Side-chain replacements in a minibinder against a gammaproteobacterial orphan protein

The target is an orphan protein from Gammaproteobacteria: MKKHTIGLGCPNFDIAVYIANRPLIEPYPFLASLHSLSHDEIAHIGKHCGNGWRKVFNVYAKLLYSLDNKHFAHFQTEPTWQAYRDKTLLQTGSGTALLFSAPILKPHRNTIHIICGRTYANELQRTAQINSSWVWLNDEFAIDKNNKVIVCPYFDYRQLSNIKIEFLAQQLLVLTQTLKGSA

The starting design is a 73-residue minibinder: SPDEEFDRKRKRADEVIDKLLSLGGDSAKIEALEEVFDNFVDKAKKGTLTAEDLEKVRNALKDLEDMLKEAQQ

Predicted structure:
């Protein structure tokens, strides 16, 4: 079976977040490929698909704005994380994706893979949809430095609070600094 | 208890925020007030909320409720 990247965002993504659910309004349940968002589309999804989706986008934008400017300057193109969420996140040129399909781990690709939820990560591993051997840092976070994979809580402030967003940002920085073949 | 007050006020805040967003309210202002609650989630879980923390929570809810009253006029 040929693997396809299905989700929201930029085709040339440097960071991909993987989530088990899709927004339940058209066209998202029926996407067969990667769909770059338009300017107001995040607000549209949040309004019509509920506060859970609004929080997913908010957490994603806050995460990116917690990153070190030296290593991630391309994400801080707006004065606030709210402006970035609305004008850039998951749009053409953003380098960001939110994927509904399993991670495709390619050699020599520097994409950081963030899998939202222990349950989803375990499902992907159990069904052989990902070839990654992550090490649990605690009950909620796992990391595979060689494949640049992180497992974290679902993007919701009750599960991934602001303190935990900061921790995740620190782990992303570690992954950008990991040399090929280190382990 | 402080944790129970926080939980009650957070539930009410979530209801008010949902109504405000459906009415087309100022999402930046609403989200700034929501942030106040999000900042105290970990303290509430640990049982370490202070009286000062709860006063900030009370004020944020009051501001949200005032916004809702204004939007419904």
């Amino acid at each position: 079976m040929k693997k396809h990247t299905i989700g929201l965002g930029c085709p040339n993504f440097d960071i991909a977040v993987y989530i088990a659910n899709r927004p339940l309004i058209e066209p998202y349940p029926f996407l067969a490929s990667l769909h770059s968002l338009s300017h107001d589309e995040i607000a549209h999804i949040g309004k019509h698909c509920g506060n859970g989706w609004r929080k997913v986008f908010n957490v994603y934008a806050k995460l990116l704005y917690s990153l070190d400017n030296k290593h991630f300057a391309h994400f801080q193109t707006e004065p606030t994380w709210q402006a970035y969420r609305d004008k850039t996140l998951l749009q053409t040129g953003s380098g960001t994706a939110l994927l509904f399909s399993a991670p495709i781990l390619k050699p020599h690709r520097n994409t950081i893979h963030i899998i939202c939820g222990r349950t989803y990560a375990n499902e992907l591993q159990r069904t052989a949809q990902i070839n990654s051997s992550w090490v649990w840092l605690n009950d909620e976070f796992a990391i595979d430095k060689n494949n640049k994979v992180i497992v974290c809580p679902y993007f919701d402030y009750r599960q991934l609070s602001n303190i935990k967003i900061e921790f995740l940002a620190q782990q992303l920085l570690v992954l950008t600094q990991t040399l090929k073949g280190s382990a | 208890s402080p944790d129970e007050e926080f939980d009650r006020k957070r539930k009410r805040a979530d209801e008010v925020i949902d109504k405000l967003l459906s009415l087309g309210g100022d999402s930046a202002k609403i989200e700034a007030l929501e942030e106040v609650f999000d900042n105290f989630v970990d303290k509430a879980k640990k049982g370490t909320l202070t009286a000062e923390d709860l006063e900030k929570v009370r004020n944020a809810l009051k501001d949200l409720e005032d916004m809702l009253k204004e939007a419904q006029q």

The site is rich in positive charge. Target helices present Lys47, Arg54, Lys55, Lys62, Arg85 and Lys164, together with Asn51, Asn58, Asn162 and Ile163, while a loop supplies Tyr157, Arg158 and Ser161. The binder faces this surface with its first and second helices. Every structure and binding outcome described here is predicted by computation rather than measured.

The first step is Asp38Asn in the binder's second helix, where the aspartate rests against target Tyr157. The modelled interaction gets stronger, and the replacement is kept. Asn38 lies against the same tyrosine, while binder Glu31 gains a hydrogen bond to target Asn58. A neutral amide may be easier than a charged carboxylate to shield from water beside an aromatic ring.

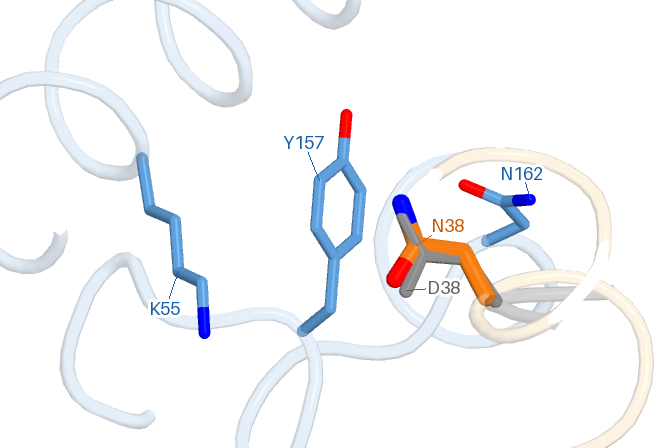
Asp38Asn, with the old side chain in gray, the new one in orange, and target Lys55, Tyr157 and Asn162 in blue. In every panel, a dashed line is a polar contact in that particular model; the description keeps to bonds found in a majority of the models.

Glu31Arg changes a second-helix glutamate that forms salt bridges with target Arg54 and Arg85, besides its hydrogen bond to Asn58. By the model, the variant is far less likely to bind than the best design so far, and Glu31 stays. No reliable placement emerges, probably because a positive side chain now faces the target's arginines.

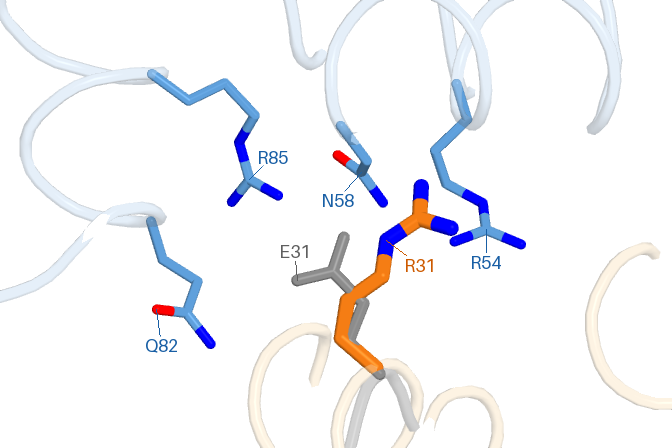
Glu31Arg, overlaid on the earlier design's pose, with target Arg54, Asn58 and Arg85.

Farther along that helix, Asp42Tyr replaces an aspartate that hydrogen-bonds to target Ser161 and sits against Ile163. The modelled interaction gets much weaker, so the replacement is dropped. The binder's position becomes uncertain; the bulky ring may be unable to reproduce the short aspartate's hydrogen bond.

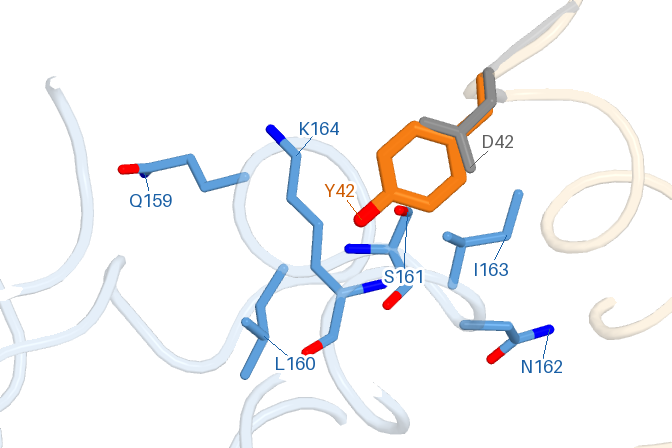
Asp42Tyr, superimposed on the earlier design's pose, near target Ser161, Ile163 and Lys164.

In the binder's first helix, Leu21Phe alters a leucine lying against target Arg54. The model makes this variant more likely to bind, and it becomes the best design so far. Phe21 also contacts Arg54, although binder Glu31 loses its hydrogen bond to target Asn58. An aromatic face plausibly suits the arginine's flat, charged group better than a branched aliphatic chain does.

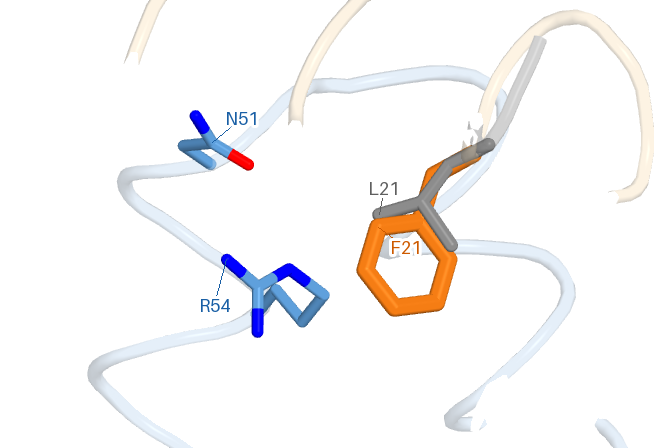
Leu21Phe beside target Asn51 and Arg54.

Glu31Asp shortens the binder side chain that pairs with target Arg54 and Arg85. The result is a weaker modelled interaction, and the glutamate is retained. Asp31 preserves those salt bridges and adds a hydrogen bond to Asn58, but the backbone hydrogen bond between binder Asp14 and target Asn51 disappears. Reaching the arginines with a shorter chain may shift the binder at a cost elsewhere.

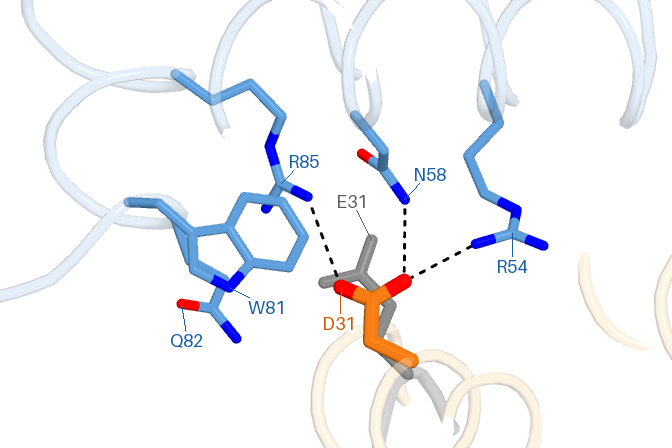
Glu31Asp among target Arg54, Asn58, Trp81 and Arg85.

The next step is Asp14Glu in the first helix. Initially paired with target Arg158, this aspartate now has a salt bridge to Lys55 and the backbone hydrogen bond to Asn51. The modelled interaction is essentially unchanged, and Asp14 remains. Glutamate makes the same contacts, and binder Arg10 comes to rest against target Arg158, suggesting that this position accommodates either acid.

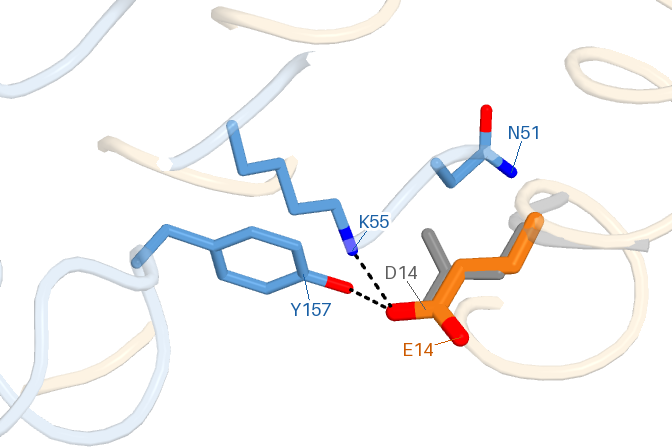
Asp14Glu with target Asn51, Lys55 and Tyr157.

Glu31Thr puts a small, neutral residue in place of the binder glutamate bridging target Arg54 and Arg85. Binding becomes much less likely by the model, and the variant is set aside. It has no dependable predicted pose. Alongside the arginine and aspartate variants, this suggests that position 31 needs negative charge and also benefits from glutamate's reach.

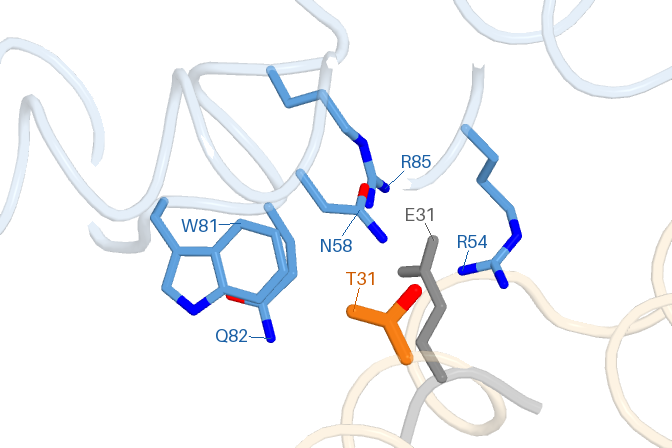
Glu31Thr near target Arg54, Asn58, Gln82 and Arg85.

One helical turn away, Glu34Trp replaces a binder glutamate whose salt bridge in the best design so far is with target Arg54. The modelled interaction weakens sharply, and Glu34 is kept. The prediction does not settle on a bound arrangement, which could reflect the lost charge, the bulk of the indole, or both.

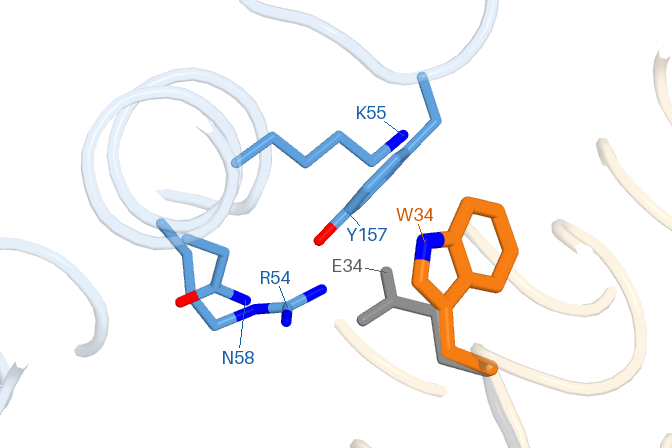
Glu34Trp, laid onto the earlier design's pose, with target Arg54, Lys55 and Tyr157.

Glu34Leu exchanges the same partner of target Arg54 for a medium-sized hydrophobic residue. This variant is also far less likely to bind, by the model, and is discarded. Its placement is again unreliable. Since leucine is much smaller than tryptophan and suits helices, the missing carboxylate looks a better explanation than bulk alone.

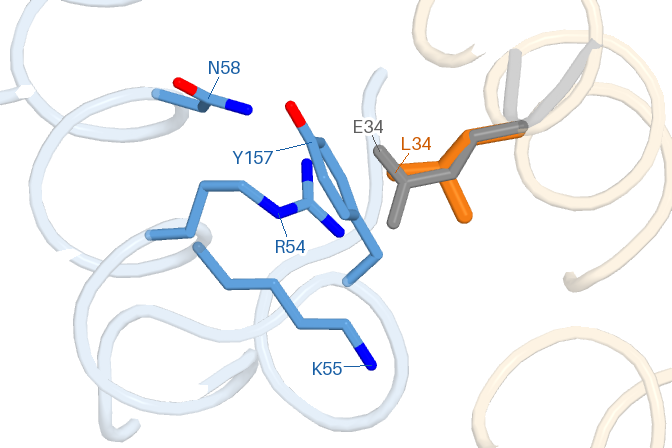
Glu34Leu, overlaid on the earlier design's pose, with target Arg54, Lys55 and Asn58.

Phe21Trp enlarges the binder ring that lies against target Arg54. A much weaker modelled interaction follows, so phenylalanine stays. Trp21 still touches Arg54 and also reaches target Lys47, and these contacts do not explain the decline. The larger ring may simply fit this space less comfortably.

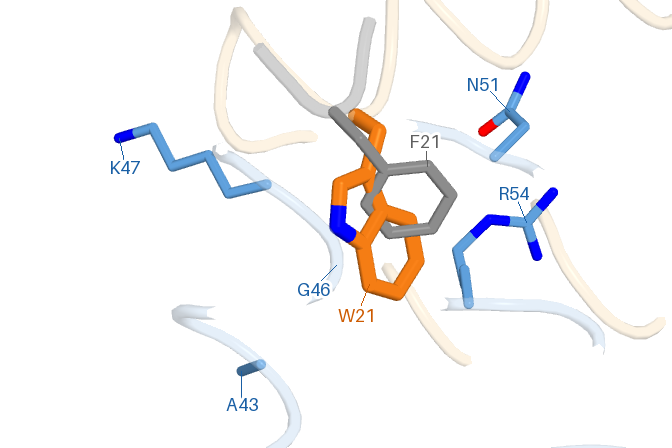
Phe21Trp beside target Lys47, Asn51 and Arg54.

Asp42Ser trims the binder residue that hydrogen-bonds to target Ser161 and leans on Ile163. The model finds binding far less likely, and the replacement is not kept. There is no trustworthy pose to inspect, but a short, neutral hydroxyl may be a poor substitute for the carboxylate as a partner for Ser161.

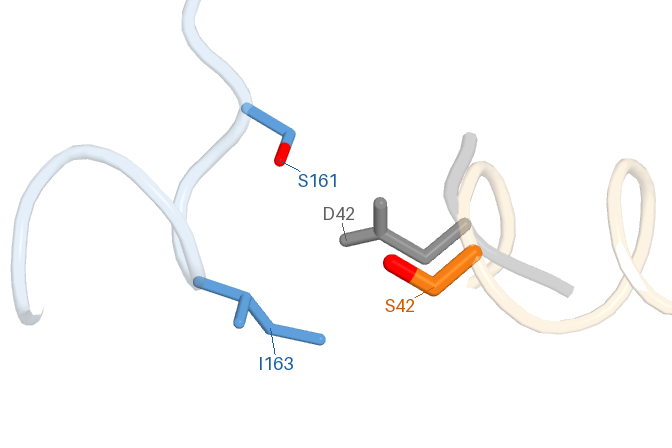
Asp42Ser with target Ser161 and Ile163.

In the first helix, Ser22Lys changes a serine that only grazes target Lys47. The modelled interaction strengthens, and Lys22 is carried forward with Phe21 and Asn38. The lysine likewise makes scant contact with Lys47, so the contacts leave the gain unexplained. Lysine's greater tendency to form helices is one possible cause.

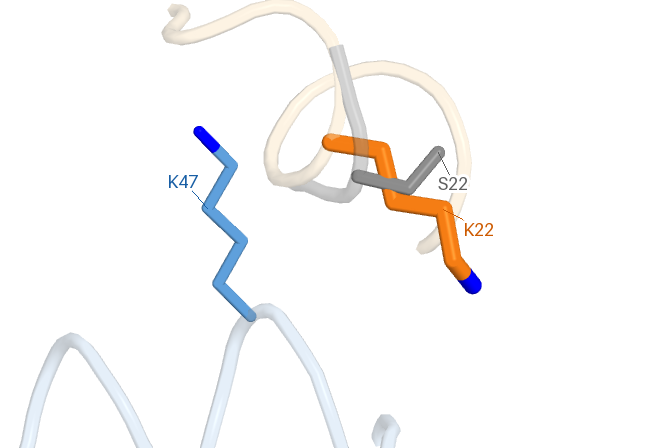
Ser22Lys near target Lys47.

The following step applies Asp42Tyr to the binder now carrying Phe21 and Lys22, in which the aspartate still bonds to target Ser161 and touches Ile163. The modelled interaction gets weaker, and Asp42 is retained. The setback is smaller than before, and this time the contacts can be read: Tyr42 stays against Ile163 but loses the bond to Ser161, while binder Val41 meets target Arg158. The added packing apparently does not make up for losing the aspartate's hydrogen bond and charge.

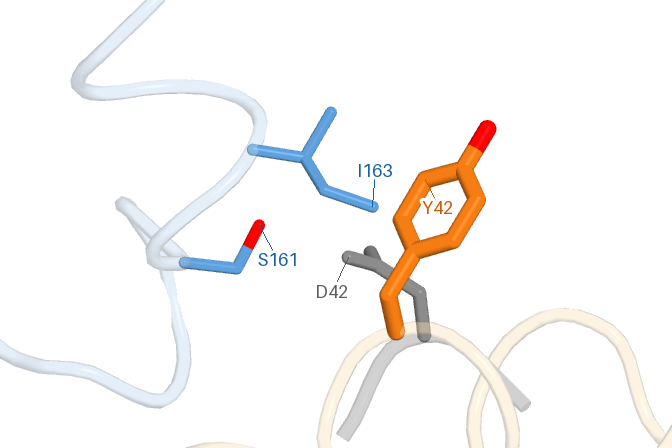
Asp42Tyr beside target Ser161 and Ile163.

Glu34Gln substitutes an amide for the binder carboxylate paired with target Arg54. By the model, the design becomes much less likely to bind, and the glutamate stays. No convincing complex is predicted. Glutamine nearly matches glutamate in shape, so lost charge is the simplest explanation for all the variants at this position.

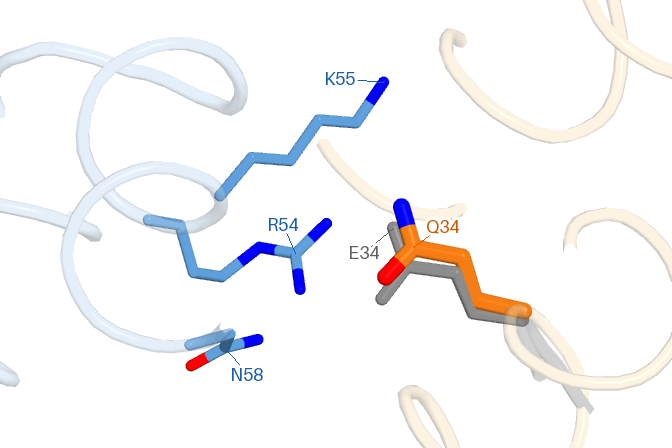
Glu34Gln, superimposed on the earlier design's pose, with target Arg54, Lys55 and Asn58.

Glu35Gln makes the same exchange at the neighboring binder residue, which forms a salt bridge with target Lys62 and a hydrogen bond with Asn162. The modelled interaction is far weaker, and the replacement is dropped. The binder cannot be placed with confidence. Because glutamine can still form hydrogen bonds, the charge pairing with Lys62 is probably the important loss.

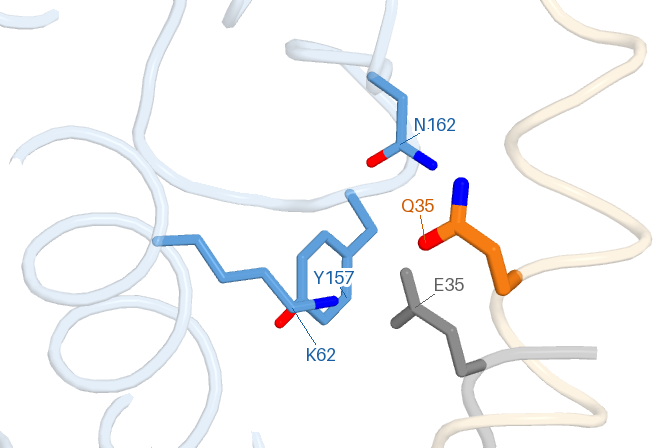
Glu35Gln with target Lys62, Tyr157 and Asn162.

The best design overall combines Leu21Phe, Ser22Lys and Asp38Asn, and its sequence is: SPDEEFDRKRKRADEVIDKLFKLGGDSAKIEALEEVFNNFVDKAKKGTLTAEDLEKVRNALKDLEDMLKEAQQ

Its interface is predicted with confidence, and its modelled interaction is much stronger than that of the starting design.

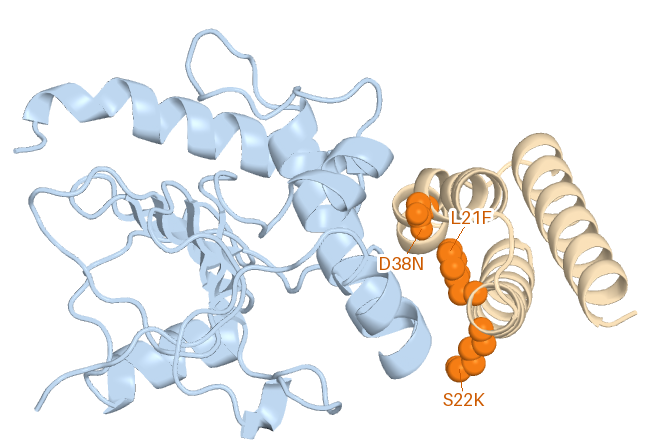
The whole final complex, with the target in pale blue, the binder in pale orange, and side chains that differ from the start as orange spheres.

Against this target, the predictions favor a binder whose second helix presents well-placed acids: Glu31 for target Arg54 and Arg85, Glu34 for Arg54, Glu35 for Lys62 and Asn162, and Asp42 for Ser161 and Ile163. Negative charge is not preferred everywhere, since neutral Asn38 does better than aspartate against target Tyr157. Binder Asn39 and Lys45 hydrogen-bond to target Asn162 and the Arg158 backbone, respectively, though no step tests them.

On the binder's first helix, the predictions favor phenylalanine over leucine at position 21, against target Arg54, and lysine over serine at position 22, while either acid serves at position 14. They argue against tryptophan at position 21, shortening the acid at 31, and removing the negative charge at 31, 34, 35 or 42.